# Nanobody interface with a Hyphomicrobiales cytochrome c domain-containing protein

Target, a cytochrome c domain-containing protein from Hyphomicrobiales: MRIKAVFASLALGSALVAGSAAMAAEGPYTQAQLDKGKSEYNGACRQCHAKEGAGALGPALKGDAFLKVFGGKPVAELRDYIHTNMPQNAPGSLTEDQLNVLTAYILSLNGFTPGQTEMSADSAKGAQLTP

Starting nanobody, numbered sequentially along the chain: EVQLVESGGGLVQPGGSLTLSCAASGSISNKLSIAWYRQAPGKKRELVAGITHTGKITYMDSVKGRFTISRDNAKNSVYLQMNSLRAEDTAVYYCTANVPNPRPFKFKAYWGQGTLVTVSS

Folding the sequences together gives this model.
């Protein structure tokens, strides 16, 4: 008599929930944009907003007060606000590239991680600032 | 509403000193973060020094050791002591104020009218 292999399908090995991947919001920006955004921030923004957006002469760029204003809204509202109002000494002077990389850095301060979508005016409209 | 009045500008020789004053008035004047900016001819405005309402101080590198910012909350005033002045310090100096956190991102910065500092032989 040939022994029939009983496939006891113990699907218990697939209990690796991708829950760790669900703990961080993927931002609409690349790692390259984040790296450049950190450099641009430290060169031009840090003197007012302090290390890692903690706030000093300018407001904090993370945490509850920041999220009360921008949280749950399109990322474009943050990007457009930066364009219109910053830097304080020359509002409206940031290039599109600077706006993109600085927006990426500020998102990273608020629980976002880089992904495959480049930050742009268009991608900012399609993304919510929901960490 | 906040009003800012600068004073203390003038003509000075290289190596000389000036003290700039920024007097703030209004209902929340003692809660302001105050900064000095300057604008030389043909240049963008640049941050010189700032002091938060809690006393945290920032200087641009080119003025560290020469300029001292201080705050007198009883007078709602901020002072910039400028020592060892150089020709490159020639500019219009502006004080500006931001209200920390009753409504971040809603307030436009308040600017004074500016005071001219000329460093020349």
């Amino acid at each position: 008599m040939r022994i029939k292999a009983v496939f006891a399908s113990l699907a218990l090995g697939s209990a690796l929930v991708a829950g760790s991947a669900a703990m961080a919001a993927e931002g609409p920006y690349t790692q390259a944009q984040l790296d450049k955004g950190k450099s641009e921030y430290n060169g031009a923004c840090r003197q007012c907003h302090a290390k890692e957006g903690a706030g000093a002469l300018g407001p904090a760029l993370k945490g509850d007060a920041f999220l009360k204003v921008f949280g749950g809204k399109p990322v474009a509202e943050l990007r457009d606000y930066i364009h219109t109002n910053m830097p304080q000494n020359a509002p409206g002077s940031l290039t599109e590239d600077q706006l993109n990389v600085l927006t990426a850095y500020i998102l990273s301060l608020n629980g976002f991680t880089p992904g495959q979508t480049e930050m742009s005016a268009d991608s900012a409209k399609g993304a919510q600032l929901t960490p | 509403e906040v009003q800012l009045v600068e004073s203390g500008g003038g003509l000075v020789q290289p190596g000389g000193s000036l003290t700039l004053s920024c007097a703030a008035s209004g209902s929340i004047s003692n809660k302001l973060s105050i900064a000095w900016y300057r604008q030389a001819p043909g240049k963008k405005r640049e941050l010189v020094a700032g002091i938060t309402h809690t006393g945290k101080i920032t200087y641009m590198d080119s003025v560290k050791g020469r300029f001292t910012i201080s705050r007198d909350n009883a007078k709602n005033s901020v002072y910039l002591q400028m020592n060892s002045l150089r020709a490159e310090d020639t500019a219009v100096y502006y004080c500006t104020a931001n209200v920390p956190n009753p409504r971040p991102f809603k307030f436009k910065a308040y600017w004074g009218q500016g005071t001219l500092v000329t460093v020349s032989s």

All structures and binding effects described here were computed, and only experiments could confirm them.

## CDR1 and CDR2 around target Leu57

Trial 1 made S33W in CDR1, and the modelled interaction got weaker. The binder's Ser33 had only grazed target Leu57, and with tryptophan there, the nanobody could not be placed reliably. The large indole may have been too bulky for this spot. The starting design remained the parent, the best design so far.

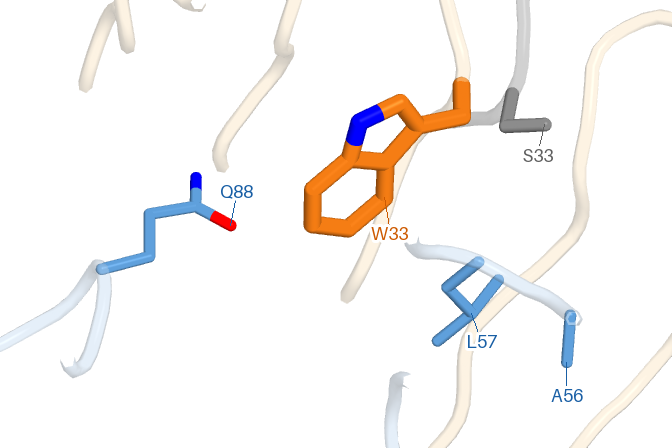
S33W beside target Ala56, Leu57 and Gln88, with the old side chain in gray, the new one in orange and target residues in blue. In every panel, a dashed line is a polar contact in that particular model; the discussion ignores those that don't recur across predictions.

Trial 2 combined G50N and T58S in CDR2 and came out behind the parent in the prediction. Binder Gly50 and Thr58 had both brushed target Leu57, with Thr58 also just reaching target Gln47. The variant had no dependable binding geometry, so neither mutation could be singled out. Both were dropped.

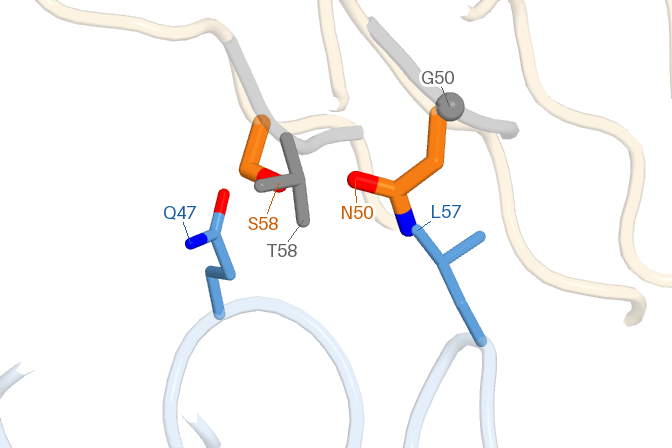
G50N and T58S laid onto the parent's pose, with target Gln47 and Leu57.

Trial 3 introduced L32Y and A35I in CDR1, and computed binding went up sharply. Binder Ala35 had hardly reached target Leu57, whereas Ile35 packed against it. Position 32 made no consistent contact as either leucine or tyrosine. Elsewhere, binder Tyr37 gained packing against target Gln88, and binder Leu47 lost its contact with Leu57. A better hydrophobic fit at position 35 was a plausible explanation, although the mutations were not tested separately. This variant became the parent.

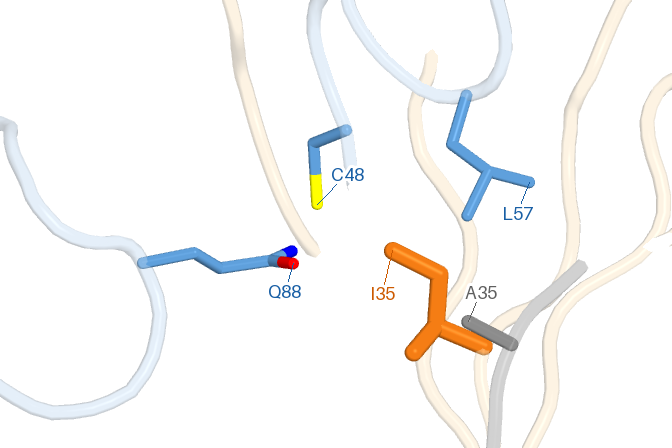
A35I with target Cys48, Leu57 and Gln88.

Trial 4 paired G50Y in CDR2 with F105I in CDR3 and was predicted to destabilize the complex severely. No reliable pose emerged. Binder Gly50 had sat at the edge of target Leu57, where an aromatic ring might not have fitted. Binder Phe105 had lain against a largely hydrophobic target patch in the starting design but had no steady contact in this parent. Neither mutation was kept.

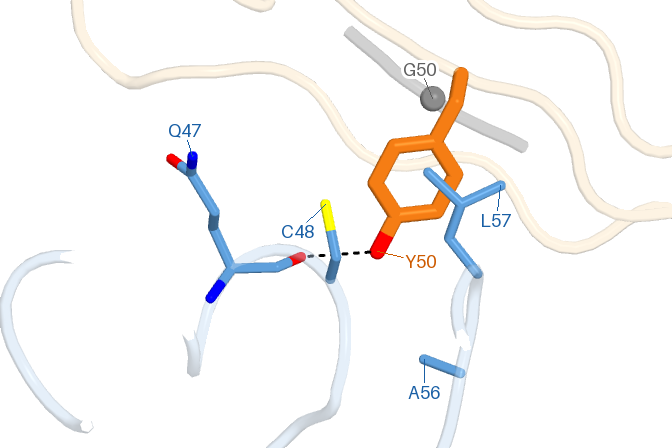
G50Y with target Gln47, Cys48, Ala56 and Leu57.

Trial 5 tested G50Q alone, and the modelled interaction became much weaker. The parent had a faint contact between its Gly50 and target Leu57, while the variant could not be positioned with confidence. One long side chain here was enough to cause the loss, suggesting a need for glycine's small size or backbone flexibility. The parent was retained.

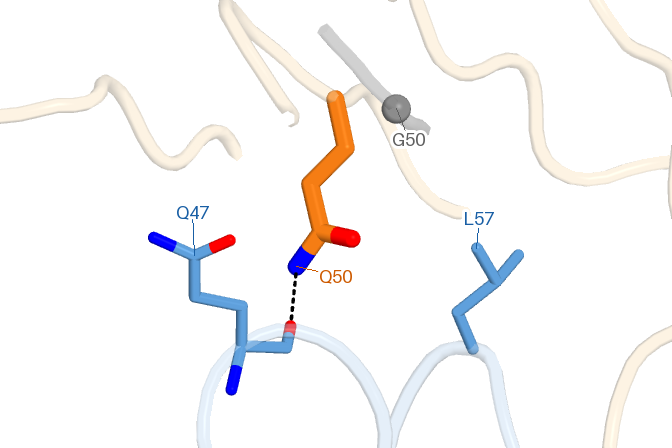
G50Q with target Gln47 and Leu57.

## CDR3 and the neighbouring CDR1 residues

Trial 6 made S33F in CDR1 and N98T in CDR3, a pair expected to hurt binding. Binder Phe33 rested against target Leu57 as the parent's serine had, and Thr98 preserved Asn98's hydrogen bond to target Gln88. Binder Thr58 and Trp111 gained packing against target Leu57 and Asn89, respectively, while binder Thr52 lost target Ala56. These contacts did not explain the decline, and the pair was dropped.

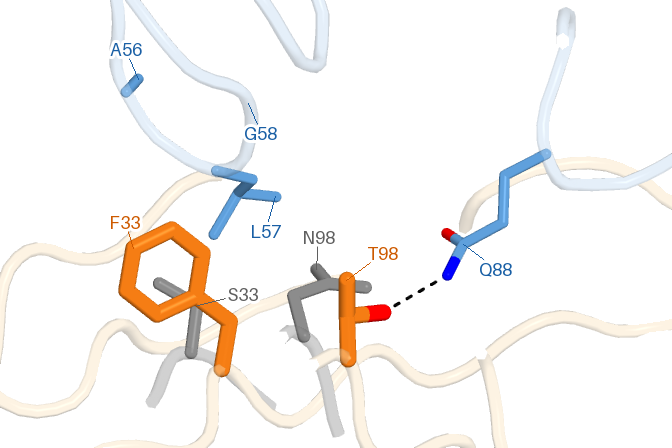
S33F and N98T with target Ala56, Leu57, Gly58 and Gln88.

Trial 7 combined I35A with F107P, and computed binding fell steeply. In the parent, Ile35 had packed against target Leu57 and Phe107 had lightly touched target Tyr81. The variant gave no trustworthy pose. Returning to alanine probably gave up hydrophobic packing, while proline, which restricts the backbone and lacks an amide hydrogen, may have distorted CDR3. Both parent residues stayed.

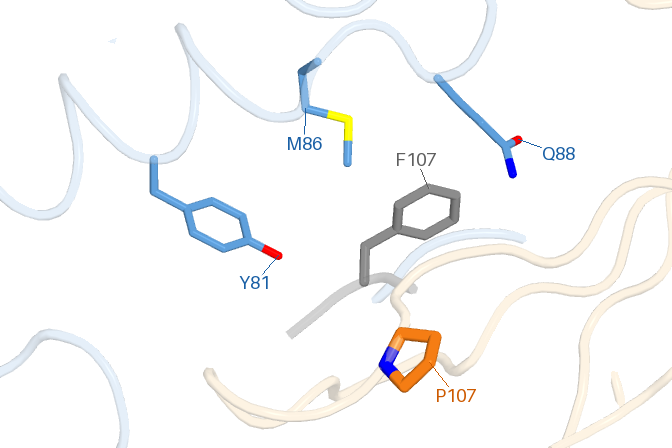
F107P laid onto the parent's pose, with target Tyr81, Met86 and Gln88.

In trial 8, the CDR3 mutations N98D and R103K weakened the modelled interaction. Binder Asp98 still hydrogen-bonded to target Gln88, and position 103 had no lasting contact before or after. Binder Ser33 even gained a hydrogen bond to the backbone of target Leu57, and binder Phe105 gained packing against target Phe70. Placing a negative charge at the interface may have been costly, but the contacts showed no clear cause. The parent was unchanged.

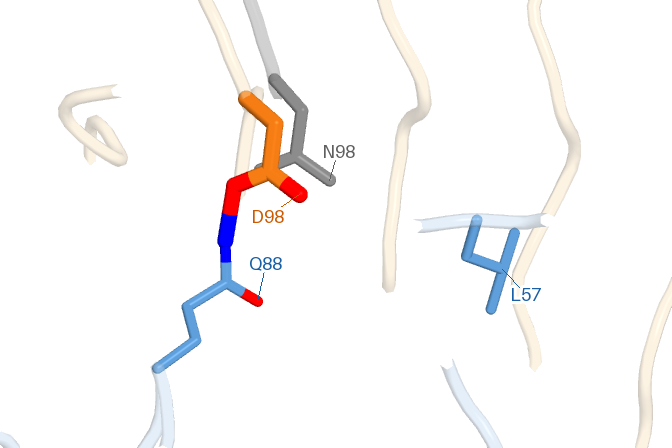
N98D with target Leu57 and Gln88.

Trial 9 changed CDR3 with P104T and F105G and came out ahead in the prediction. Neither old residue had held a steady contact in the parent, and both new ones only skimmed target Val69. The firmer gains lay elsewhere: binder Lys106 packed against target Phe70, binder Thr58 packed against target Leu57, and binder Ser33 hydrogen-bonded to that leucine's backbone. Removing a proline and adding a glycine may have let the loop settle more favorably. Both mutations were carried forward.

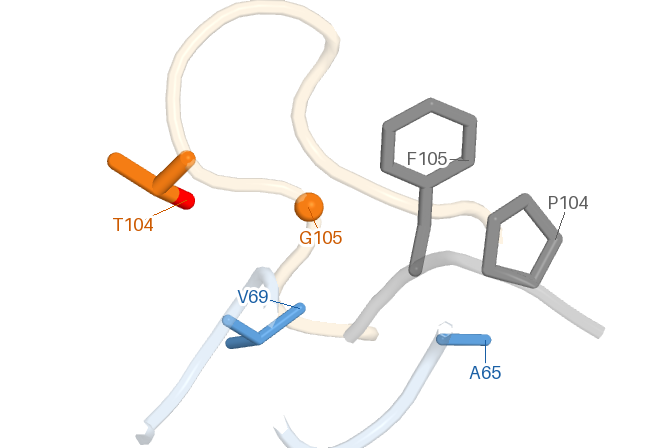
P104T and F105G with target Ala65 and Val69.

## The target's Ala56–Pro59 loop, Tyr81 and Gln88

Trial 10 made G50S, and computed binding went down. Binder Ser50 packed against target Leu57, which glycine had scarcely touched, and binder Asn98 gained a hydrogen bond to the Leu57 backbone. However, binder Ser33 lost its own bond to that backbone, and binder Thr52 and Arg45 lost packing against target Leu57 and Asn89, respectively. Even a small side chain seemed to shift the surrounding interface, so Gly50 was kept.

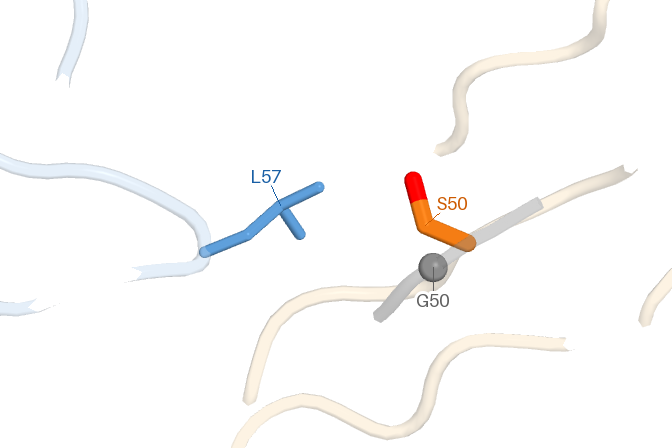
G50S with target Leu57.

Trial 11, F107Y in CDR3, left predicted binding essentially unchanged. Like the parent's Phe107, the tyrosine lay against target Pro59 and hydrogen-bonded through its backbone to target Tyr81. Neither interaction needed the added hydroxyl, which probably explained the tie. Phenylalanine stayed in the parent.

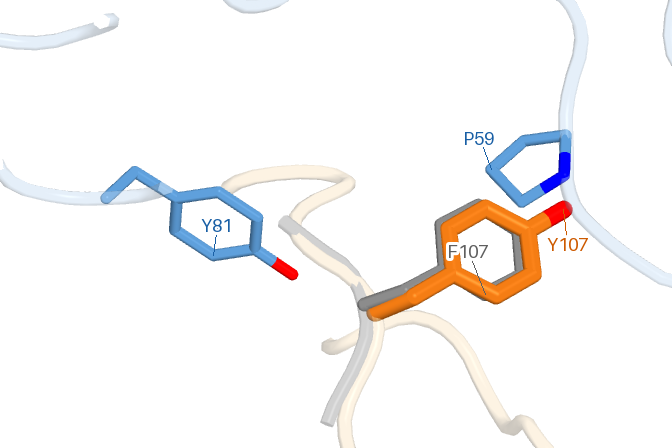
F107Y with target Pro59 and Tyr81.

Trial 12 introduced K31I in CDR1 and was predicted to stabilize the complex. Position 31 had no consistent target contact as either lysine or isoleucine. Its neighbour Tyr32, however, gained a hydrogen bond to the backbone of target Ala56 and packing against target Leu57 and Gly58, while binder Ala109 lost its contact with target Gln88. The benefit appeared indirect, perhaps because the branched isoleucine favored a loop shape that brought Tyr32 onto the target. This variant became the parent.

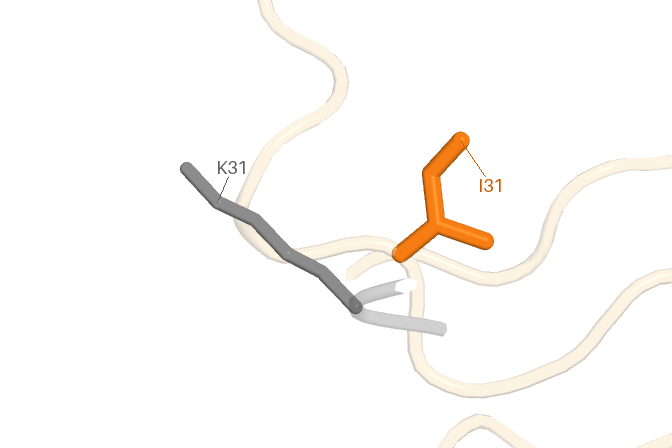
K31I with the old binder laid onto the new pose and no target residue close enough to draw.

Trial 13 joined I51Y in CDR2 to N98H in CDR3 and finished far behind in the prediction. Binder position 51 made only glancing contact with target Leu57 in either form. Binder His98 packed against target Gln88 but lacked the hydrogen bond that Asn98 had made. Losing that polar pairing may have mattered, although the larger Tyr51 could also have disturbed CDR2. The pair was discarded.

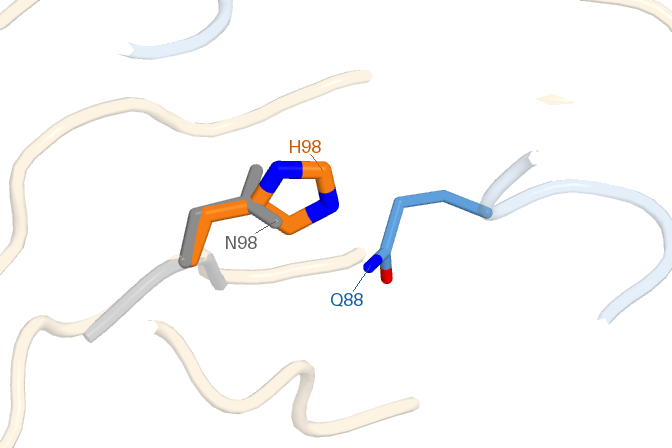
N98H with target Gln88.

With I35W and G50E in trial 14, the modelled interaction got far weaker. In the parent, Ile35 had packed against target Leu57 with Gly50 just in reach of it, but no convincing arrangement was found for the variant. An indole and a charged glutamate beside the same leucine probably crowded it. Neither mutation was carried forward.

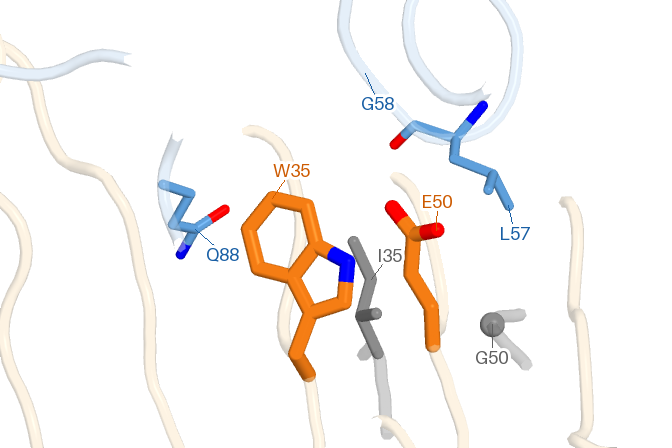
I35W and G50E with target Leu57, Gly58 and Gln88.

Trial 15 made Y32W, and computed binding stayed about level. Binder Trp32 kept the hydrogen bond to the backbone of target Ala56 and added one to that of Leu57, but lacked tyrosine's packing against Leu57 and Gly58. Binder Lys106 also lost packing against target Phe70 and Glu77. The gains and losses apparently offset each other, and Tyr32 was retained.

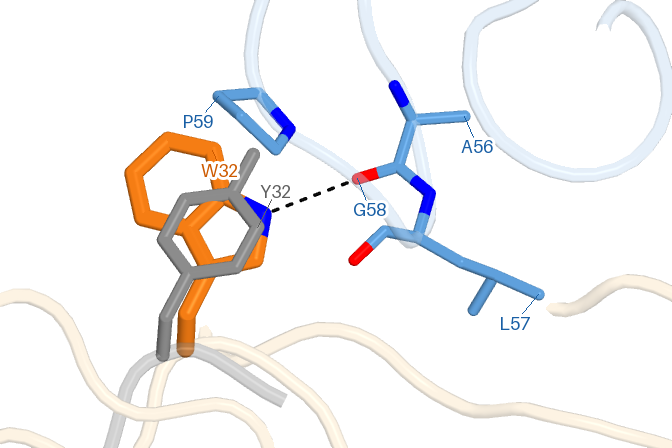
Y32W with target Ala56, Leu57, Gly58 and Pro59.

## The whole interface

The best design was the trial 12 variant, which carried K31I, L32Y, A35I, P104T and F105G. It came out far ahead of the starting nanobody in the prediction, and its interface was modelled with confidence.

Its sequence: EVQLVESGGGLVQPGGSLTLSCAASGSISNIYSIIWYRQAPGKKRELVAGITHTGKITYMDSVKGRFTISRDNAKNSVYLQMNSLRAEDTAVYYCTANVPNPRTGKFKAYWGQGTLVTVSS

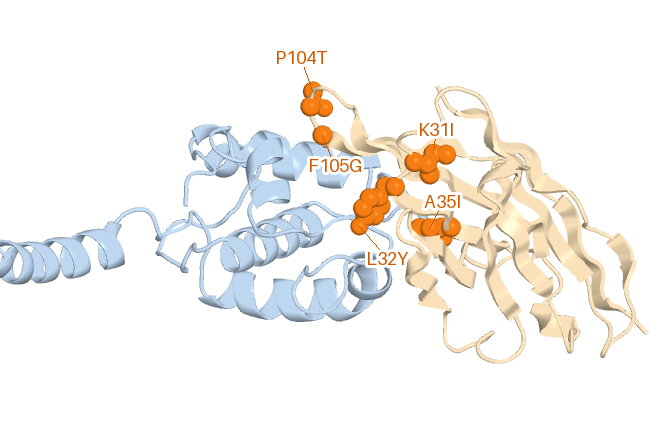
The final complex, with the target in pale blue, the binder in pale orange and the side chains that differ from the start as orange spheres.

The predictions favored a binder that surrounded target Leu57 without crowding it. Binder Ile35 supplied a medium-sized hydrophobic side chain, supported by Thr52 and Thr58. A small polar Ser33 and an aromatic residue at position 32, either tyrosine or tryptophan, hydrogen-bonded to the target loop's backbone. Next to them, isoleucine was preferred to lysine at position 31 despite making no steady contact itself.

Target Gln88 was met by hydrogen bonds from binder Asn98 and Tyr37 and by packing from Trp111. Every replacement of the neutral amide at position 98 fell behind, though always alongside another mutation. The binder's framework also reached target Asn89 through Tyr37 and Arg45, and target Gln47 through Leu47, but these positions were never varied.

In CDR3, the predictions favored Thr104 and Gly105 as a pair. Binder Lys106 lay against target Val69, Phe70 and Tyr81 and formed a salt bridge with target Glu77, suggesting a place for a long, positively charged side chain. Either phenylalanine or tyrosine suited binder position 107 against target Pro59.

The clearest thing to avoid in the predictions was a side chain at binder position 50, where even serine was expected to hurt. Large aromatics at position 33 also fared poorly. Alanine or tryptophan at 35, tyrosine at 51 and proline at 107 were suspect too, although that evidence came only from paired mutations.